# Fitting a nanobody to a Rieske domain

The surface this nanobody covers belongs to a Rieske domain-containing protein from an unclassified Oleiphilus. It combines strands bearing acidic side chains with loops rich in hydrophobic residues, asparagines and histidines.

Target: MSHYHHVCSLEDLKKAQTLGYEIEDHEGFLVMNNTNVLAYRNSCPHIGMNLEFSENTFLEPDGRYIQCAMHGALFEIDTGLCIHGPCLNQYLEPVQVKVEDDQVLVSI

Starting binder: QVQLQESGGGLVQAGGSLRLSCTTSGRIDSIRYVSWFRQAPGEEREFVGAIIWRNGRTDYADSVKGRFTISRDNAKNTFYLQMNSLKTEDTAVYYCAARVPGIVRIGGGSYYWGQGTQVTVSS

Modelled complex:
Amino acid sequence: MSHYHHVCSLEDLKKAQTLGYEIEDHEGFLVMNNTNVLAYRNSCPHIGMNLEFSENTFLEPDGRYIQCAMHGALFEIDTGLCIHGPCLNQYLEPVQVKVEDDQVLVSI
Amino acid sequence: QVQLQESGGGLVQAGGSLRLSCTTSGRIDSIRYVSWFRQAPGEEREFVGAIIWRNGRTDYADSVKGRFTISRDNAKNTFYLQMNSLKTEDTAVYYCAARVPGIVRIGGGSYYWGQGTQVTVSS
């Protein structure tokens, strides 16, 4: 049985649109895509550094793509596919996420 | 907690070289990687390069690749940024930062920052 950890309320995630989290040695982030909640490991496929420079800032300024602040790599929100930058055609690692009773939980 | 202090900044002619130091102290065993960033006046802080603590792998921004090299001296708890073939565009305040995983928290892990050191490249 998967072990899920609480991260935040759905209301808080909707306000923030993206939100970083850390549970033990697992670093990840949540992203809203319309009504969908997605989660990825906070590790750029290039060399494994974290994506964000500023806390909770995972999207490029127009909000269309996930951005790695280190090299400006761009990733599709829905799939984690890198479409620009040094990790082109590689993927962010998805994290299992669910919403229960308006709370966002991740499986690690 | 981790403390970082940069040193080695200064004035240098274009084409010259300069080596910056980042001395770490405190609970340094928790560091995942050390990064160098820079910020020119009126600009956002930008990534320069990083070194992974565990395996020593390095990575660099395209604008400095081939000219800058990051290394470390574990005996001195010090990281270096060797800057060669400097250009006037490299003029900035340079910061070192350490990424340290923490306990469960919202907002992700923490960066610990140094105070910065000025590098000025004259033509």
């Amino acid at each position: 049985m998967s072990h899920y950890h609480h991260v935040c309320s759905l209301e808080d995630l909707k306000k923030a649109q993206t939100l970083g989290y850390e549970i033990e040695d697992h670093e990840g982030f949540l992203v809203m895509n319309n009504t969908n909640v997605l989660a990825y490991r906070n590790s750029c496929p290039h060399i494994g550094m974290n994506l964000e420079f500023s806390e909770n800032t995972f999207l490029e300024p127009d909000g269309r793509y996930i951005q790695c602040a280190m090299h400006g790599a761009l990733f599709e929100i829905d799939t984690g596919l890198c479409i620009h930058g040094p990790c082109l055609n590689q993927y962010l690692e998805p994290v299992q996420v669910k919403v229960e009773d308006d709370q966002v939980l991740v499986s690690i | 907690q981790v403390q970082l202090q940069e040193s080695g900044g200064g004035l240098v002619q274009a084409g010259g070289s300069l080596r910056l130091s980042c001395t770490t102290s405190g609970r340094i065993d928790s560091i995942r990687y050390v990064s160098w960033f820079r910020q020119a006046p009126g600009e956002e802080r930008e990534f320069v390069g990083a070194i992974i603590w565990r395996n020593g792998r390095t990575d660099y921004a395209d604008s400095v690749k081939g000219r800058f090299t990051i290394s470390r001296d574990n005996a001195k708890n010090t990281f270096y940024l060797q800057m060669n073939s400097l250009k006037t565009e490299d003029t900035a305040v340079y910061y070192c930062a350490a990424r340290v995983p923490g306990i469960v928290r919202i907002g992700g892990g923490s960066y610990y920052w140094g105070q910065g050191t000025q590098v000025t490249v004259s033509s």

Numbering is sequential along each chain and follows no antibody scheme. Initially, the binder's CDR3 loop lies along target residues Leu19 to Glu22, while CDR1 meets target Glu27 and Asn50. CDR2 and the framework cover target Ile47, Met49, Phe53 and Met70.

All structures and outcomes are computed rather than measured, with each effect drawn from comparing predicted interfaces. Each design makes one or two swaps in the template, the best design so far.

## CDR1 and the middle of CDR3

Q: How does a design combining Arg32Lys in CDR1 with Ile103Leu in CDR3 fare?

A: It scores above the starting binder and becomes the template. Lys32 keeps arginine's salt bridge to target Glu27 and hydrogen bond to target Asn50, while Leu103, like isoleucine, only grazes target Glu22. Binder Pro101 now rests against target Glu27, and binder Tyr33 loses its packing with target Asn50. This design alone cannot show which swap helps.

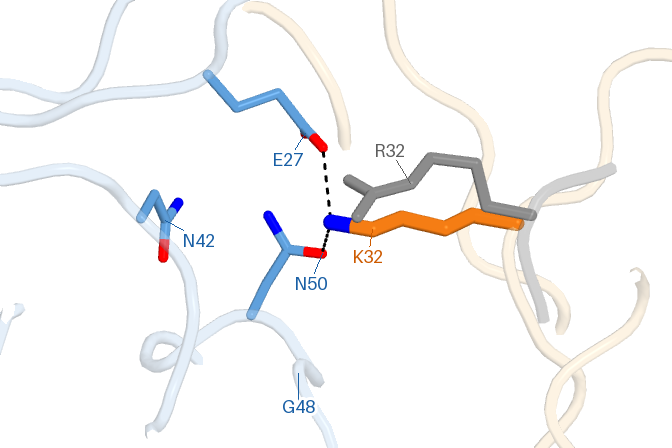
Arg32Lys, with the old side chain gray, the new one orange, and target residues including Glu27 and Asn50 blue. Only one of the repeated predictions is pictured each time, with dashes for its possible hydrogen bonds; a bond that most other predictions lack is treated as absent in the text.

Q: What does Val104Arg do in CDR3?

A: This design scores above the template and replaces it. Valine's contact with target Ile23 gives way to a hydrogen bond to the backbone of target His6, and binder Arg105 gains a salt bridge to target Glu22. Arginine's reach and polarity may outweigh the losses, which include binder Ile106's packing against target Leu19.

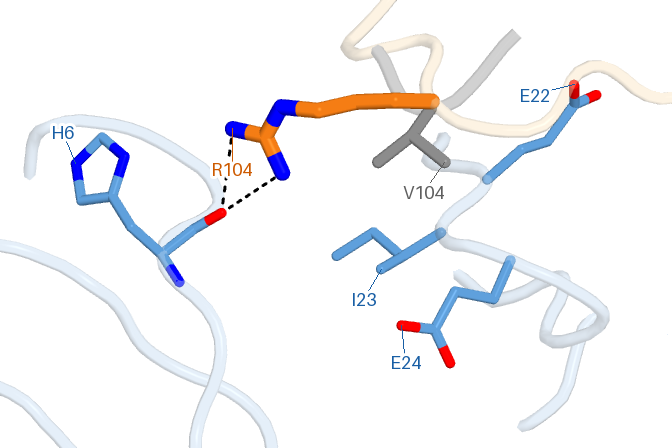
Val104Arg beside target His6, Glu22, Ile23 and Glu24.

Q: What follows from Gly108Asn, further along CDR3?

A: The design scores below the template. Glycine here only skims target Glu55 and Asn56, whereas asparagine lies against target Gly20 and Glu52 and hydrogen-bonds to the backbone of target Tyr21. However, binder Arg99, Leu103 and Arg104 lose hydrogen bonds to the target's backbone, suggesting that the added side chain displaces the loop.

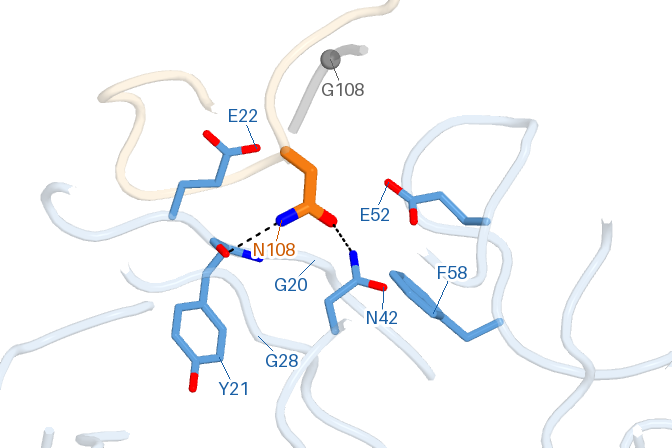
Gly108Asn near target Gly20, Tyr21 and Glu52, with the old binder laid onto the new pose.

Q: How does Gly102Tyr, also in CDR3, compare?

A: It scores far below the template. Glycine's backbone hydrogen-bonds to target Glu22, which tyrosine hardly contacts. Binder Arg99 loses its salt bridge to that glutamate, and binder Leu103 its backbone pairing with target Glu24. The loop probably needs glycine's small size or flexibility here.

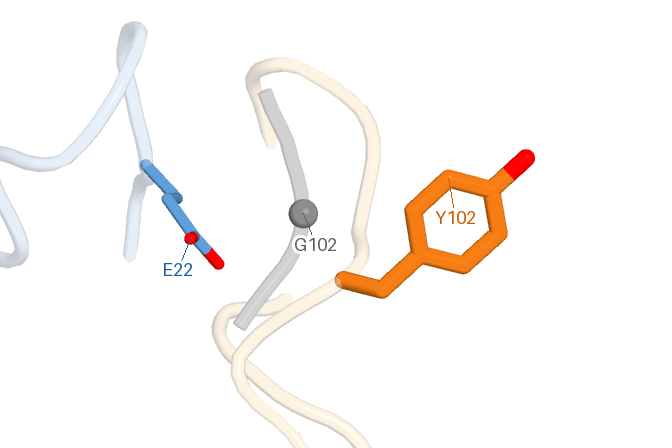
Gly102Tyr with target Glu22.

Q: What happens with Lys32Phe in CDR1?

A: The result scores below the template. Lysine's salt bridge to target Glu27 and hydrogen bond to target Asn50 disappear, leaving a ring that just brushes target Gly48 and Asn50. An uncharged aromatic group seems a poor match for this polar spot.

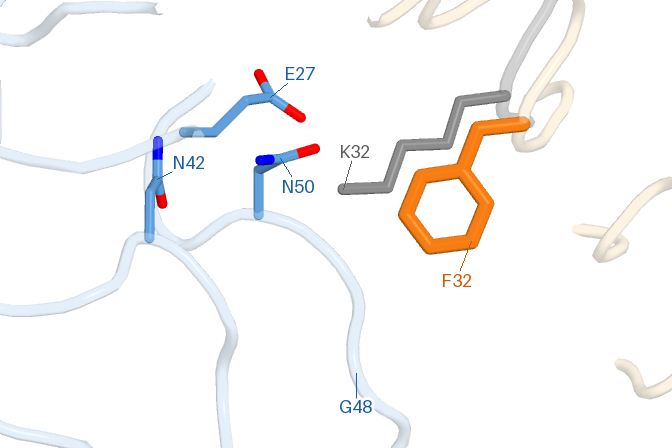
Lys32Phe among target Glu27, Gly48 and Asn50.

## CDR3 beside target Gly20 and Glu55

Q: Where does Gly108Tyr place the design?

A: It scores far below the template. Tyrosine leans on target Glu55, which glycine scarcely reaches, but binder Arg99 loses its salt bridge to target Glu22, and binder Leu103 and Arg104 lose hydrogen bonds to the target's backbone. Together with the asparagine design, this suggests that bulk here disturbs the loop, and more bulk costs more.

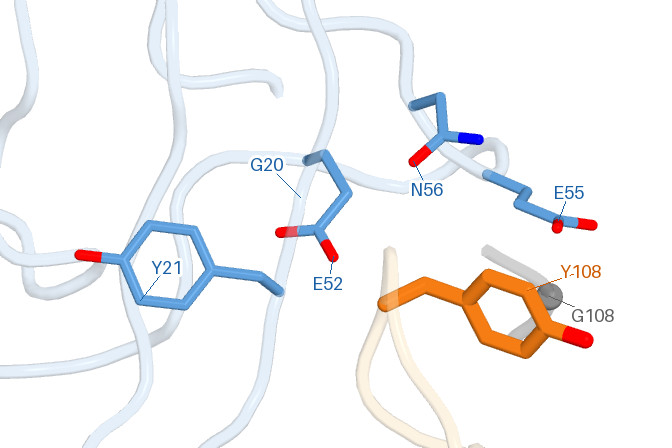
Gly108Tyr near target Gly20, Glu55 and Asn56, with the old binder superimposed on the new pose.

Q: What about the neighboring swap, Gly107Asn?

A: This one scores below the template. Asparagine preserves glycine's backbone pairing with target Gly20 and adds hydrogen bonds and packing with target Glu55 and Asn56. Meanwhile, binder Arg99 loses its links to target Glu22 and the Glu52 backbone, and binder Leu103 its pairing with target Glu24. The new contacts apparently fail to repay these losses.

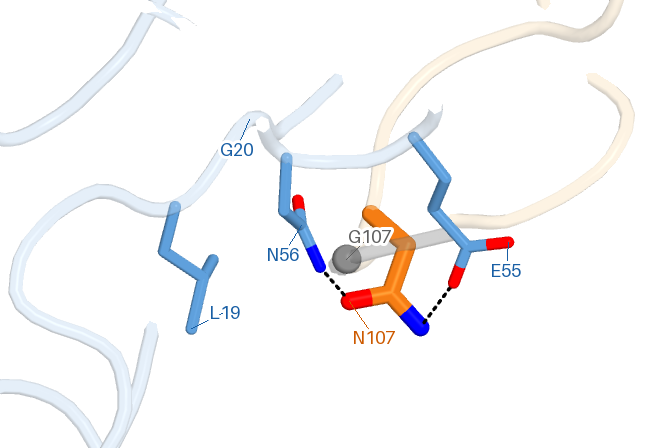
Gly107Asn with target Gly20, Glu55 and Asn56.

## CDR2 and the target loop around Ile47

Q: How does Ile52Phe in CDR2 fare?

A: It scores above the template and is carried forward. Isoleucine makes only glancing contact with target Met49, whereas phenylalanine settles against both target Ile47 and Met49. The larger ring plausibly covers this hydrophobic patch more fully.

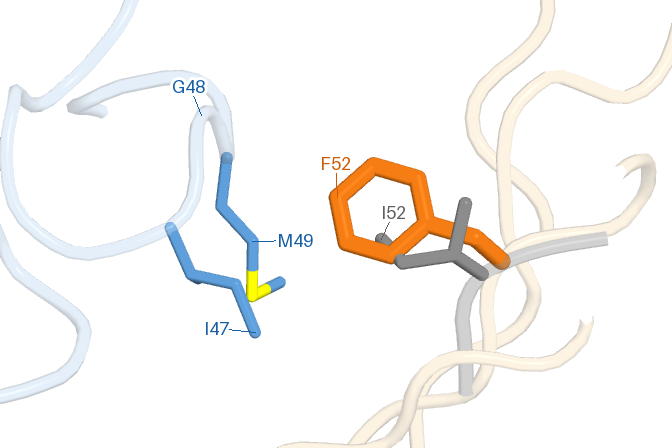
Ile52Phe beside target Ile47, Gly48 and Met49.

Q: What comes of pairing Asp59Asn in CDR2 with Leu103Arg in CDR3?

A: The design scores about level with the template, and neither swap is kept. Asn59 still lies against target Ile47 but loses aspartate's contacts with target His71, which instead hydrogen-bonds to binder Tyr60's backbone. Arg103 retains leucine's backbone pairing with target Glu24. Both swaps may be tolerated, or their effects may cancel.

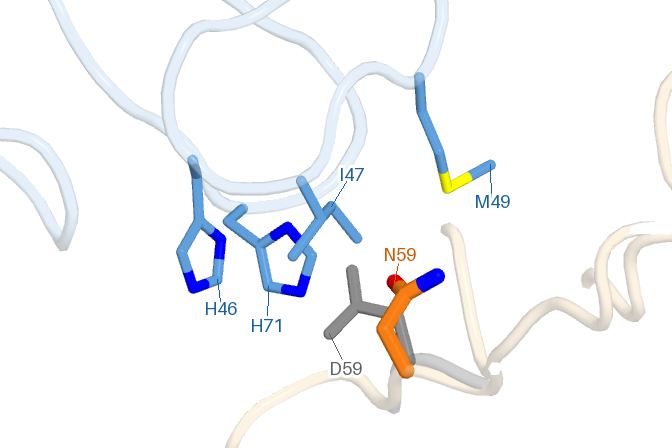
Asp59Asn with target His46, Ile47 and His71.

## CDR3 across the target's strands and loops

Q: What is the effect of Arg99Pro, near the start of CDR3?

A: The design scores far below the template. Arginine forms salt bridges with target Glu22, Glu27 and Glu52, hydrogen-bonds to the Glu52 backbone and lies against target Asn50. With proline, the binder cannot be placed reliably, so its contacts are unknown. Lost charge and a constrained backbone are both plausible causes.

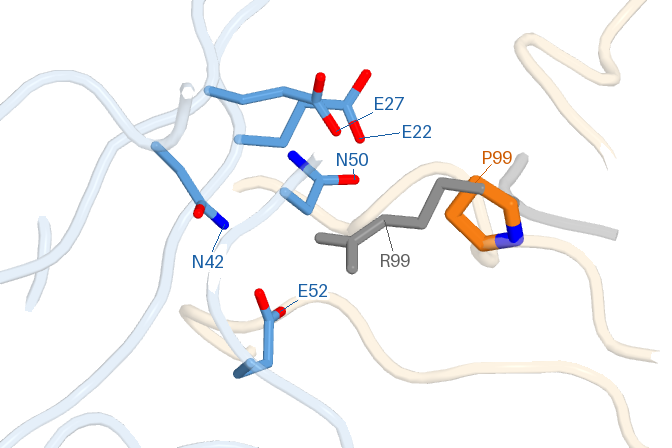
Arg99Pro among target Glu22, Glu27, Asn50 and Glu52.

Q: How do Arg104Val and Ile106Pro fare together in CDR3?

A: The pair scores far below the template. Arg104's hydrogen bond to target His6 and Ile106's packing against target Val7 vanish, and neither replacement holds a consistent contact. Binder Leu103 and Arg105 also lose their backbone pairing with the target. Valine already scores below arginine in an earlier comparison, and proline may distort the loop, but their shares here cannot be separated.

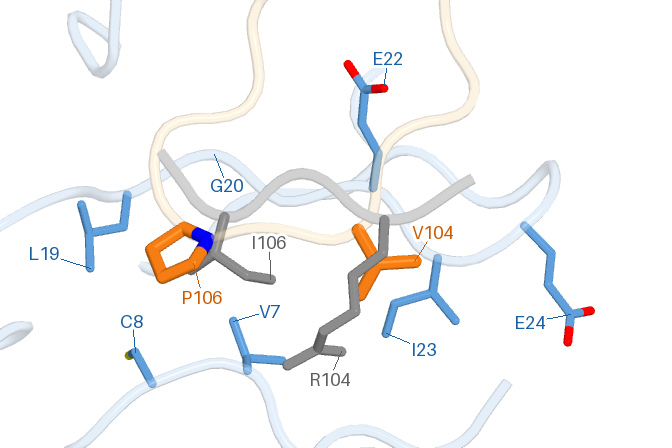
Arg104Val and Ile106Pro near target Val7, Glu22 and Glu24.

Q: What does Arg99Tyr do?

A: It scores far below the template. Tyrosine hydrogen-bonds to target Asn50 and Glu52 and keeps the packing against Asn50, but arginine's salt bridges are gone. Neutral hydrogen bonds seem unable to replace a positive charge among these glutamates.

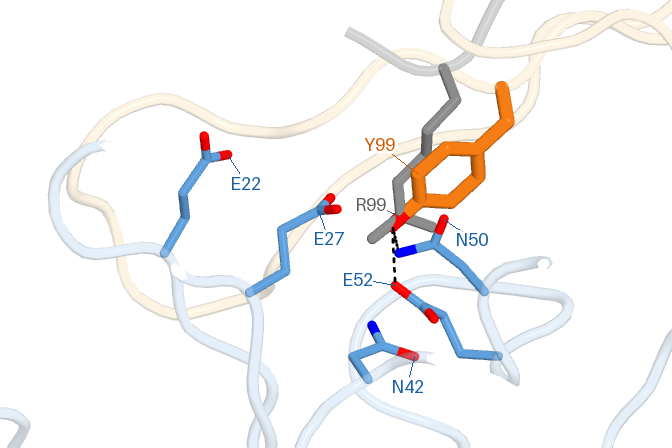
Arg99Tyr with target Glu22, Glu27, Asn50 and Glu52.

Q: How does Tyr111Glu, near the end of CDR3, compare?

A: This design scores far below the template. Tyrosine rests against target Phe53, while glutamate only grazes it and target Glu52. The swap removes aromatic packing and probably adds repulsion from Glu52. A new salt bridge between binder Arg104 and target Glu55 does not rescue it.

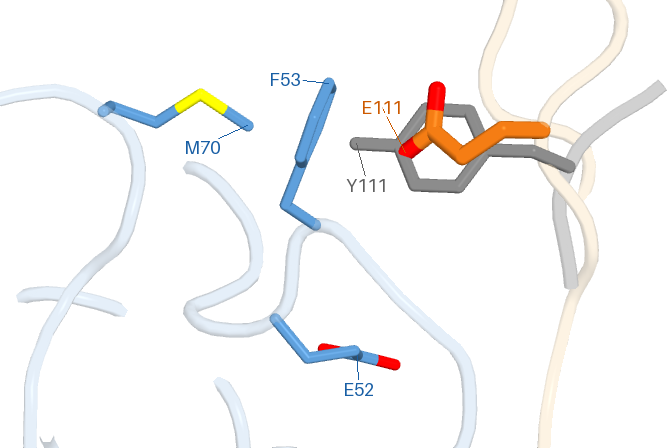
Tyr111Glu beside target Glu52, Phe53 and Met70.

Q: Where does Arg99Val land?

A: It scores below the template. Valine forms none of arginine's salt bridges and hardly reaches target Glu27 and Asn50. Lost charge fits every replacement tried here, though the contacts do not explain why valine costs less than tyrosine.

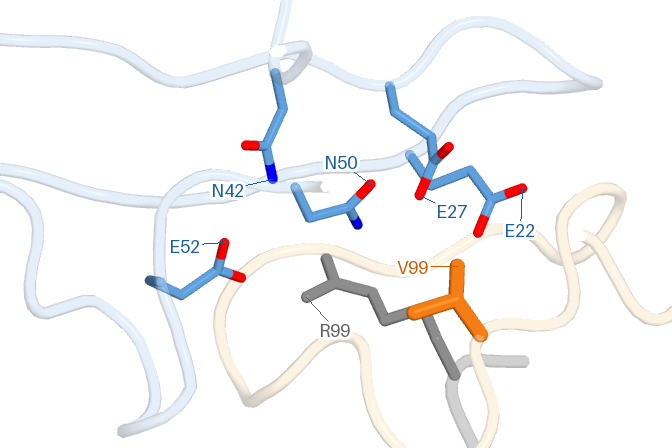
Arg99Val among target Glu22, Glu27, Asn50 and Glu52.

## Around target Met49 and Glu27

Q: What happens when Phe52Arg in CDR2 accompanies Pro101Arg in CDR3?

A: Together they score far below the template. Arg52 trades packing against target Ile47 and Met49 for hydrogen bonds to the backbone of target Ile47 and Gly48. Arg101 gives up proline's contact with target Glu27 and merely skims target Glu22 and Asp25. Either loss of packing could contribute, as could losing proline's rigidity.

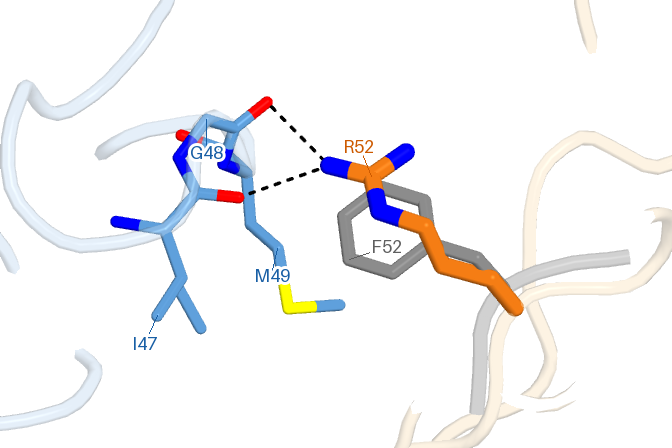
Phe52Arg beside target Ile47, Gly48 and Met49.

Q: What follows from Lys32Arg, which restores the original CDR1 residue?

A: The design scores below the template. Arginine keeps the salt bridge to target Glu27 but here lacks lysine's hydrogen bond to target Asn50. This single swap favors lysine and suggests that it contributes in the first design too. Arginine does make that hydrogen bond in the starting binder, so the bond may be only part of the reason.

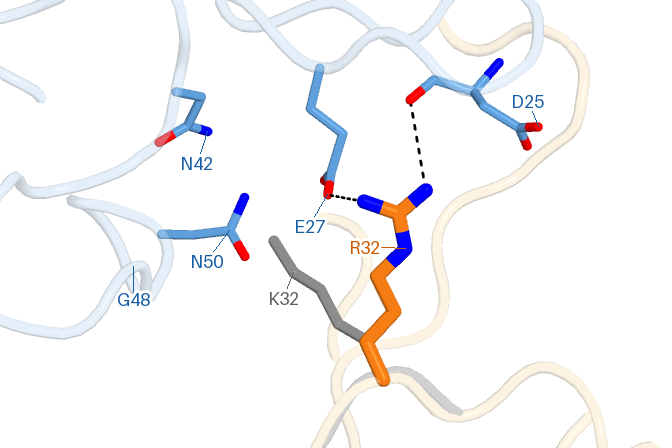
Lys32Arg with target Asp25, Glu27 and Asn50.

## The whole interface

The best design carries Arg32Lys, Ile52Phe, Ile103Leu and Val104Arg. It scores far above the starting binder, and its interface is predicted with confidence.

Final binder: QVQLQESGGGLVQAGGSLRLSCTTSGRIDSIKYVSWFRQAPGEEREFVGAIFWRNGRTDYADSVKGRFTISRDNAKNTFYLQMNSLKTEDTAVYYCAARVPGLRRIGGGSYYWGQGTQVTVSS

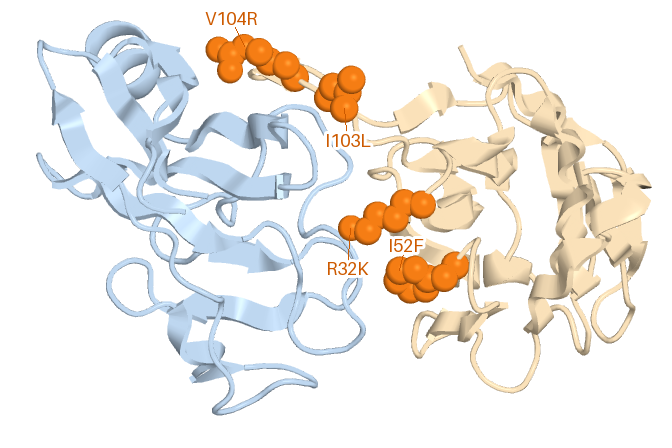
The final complex, with the target pale blue, the binder pale orange and side chains that differ from the start as orange spheres.

Facing the target's glutamates, the predictions favor well-placed positive charges: arginine at binder position 99 and lysine at 32. They also favor arginine at 104, reaching the backbone of target His6. The hydrophobic patches suit aromatic rings, with binder Phe52 on target Ile47 and Met49, and binder Tyr111 on target Phe53. Framework residues Phe37, Phe47 and Trp113 add modelled packing, though no swap tests them.

The predictions also favor keeping binder glycines 102, 107 and 108, probably because they let CDR3 pair its backbone with target Gly20, Glu22 and Glu24. They argue against enlarging these glycines, removing the charge at binder position 32 or 99, or putting glutamate at 111, even when the swap brings new contacts.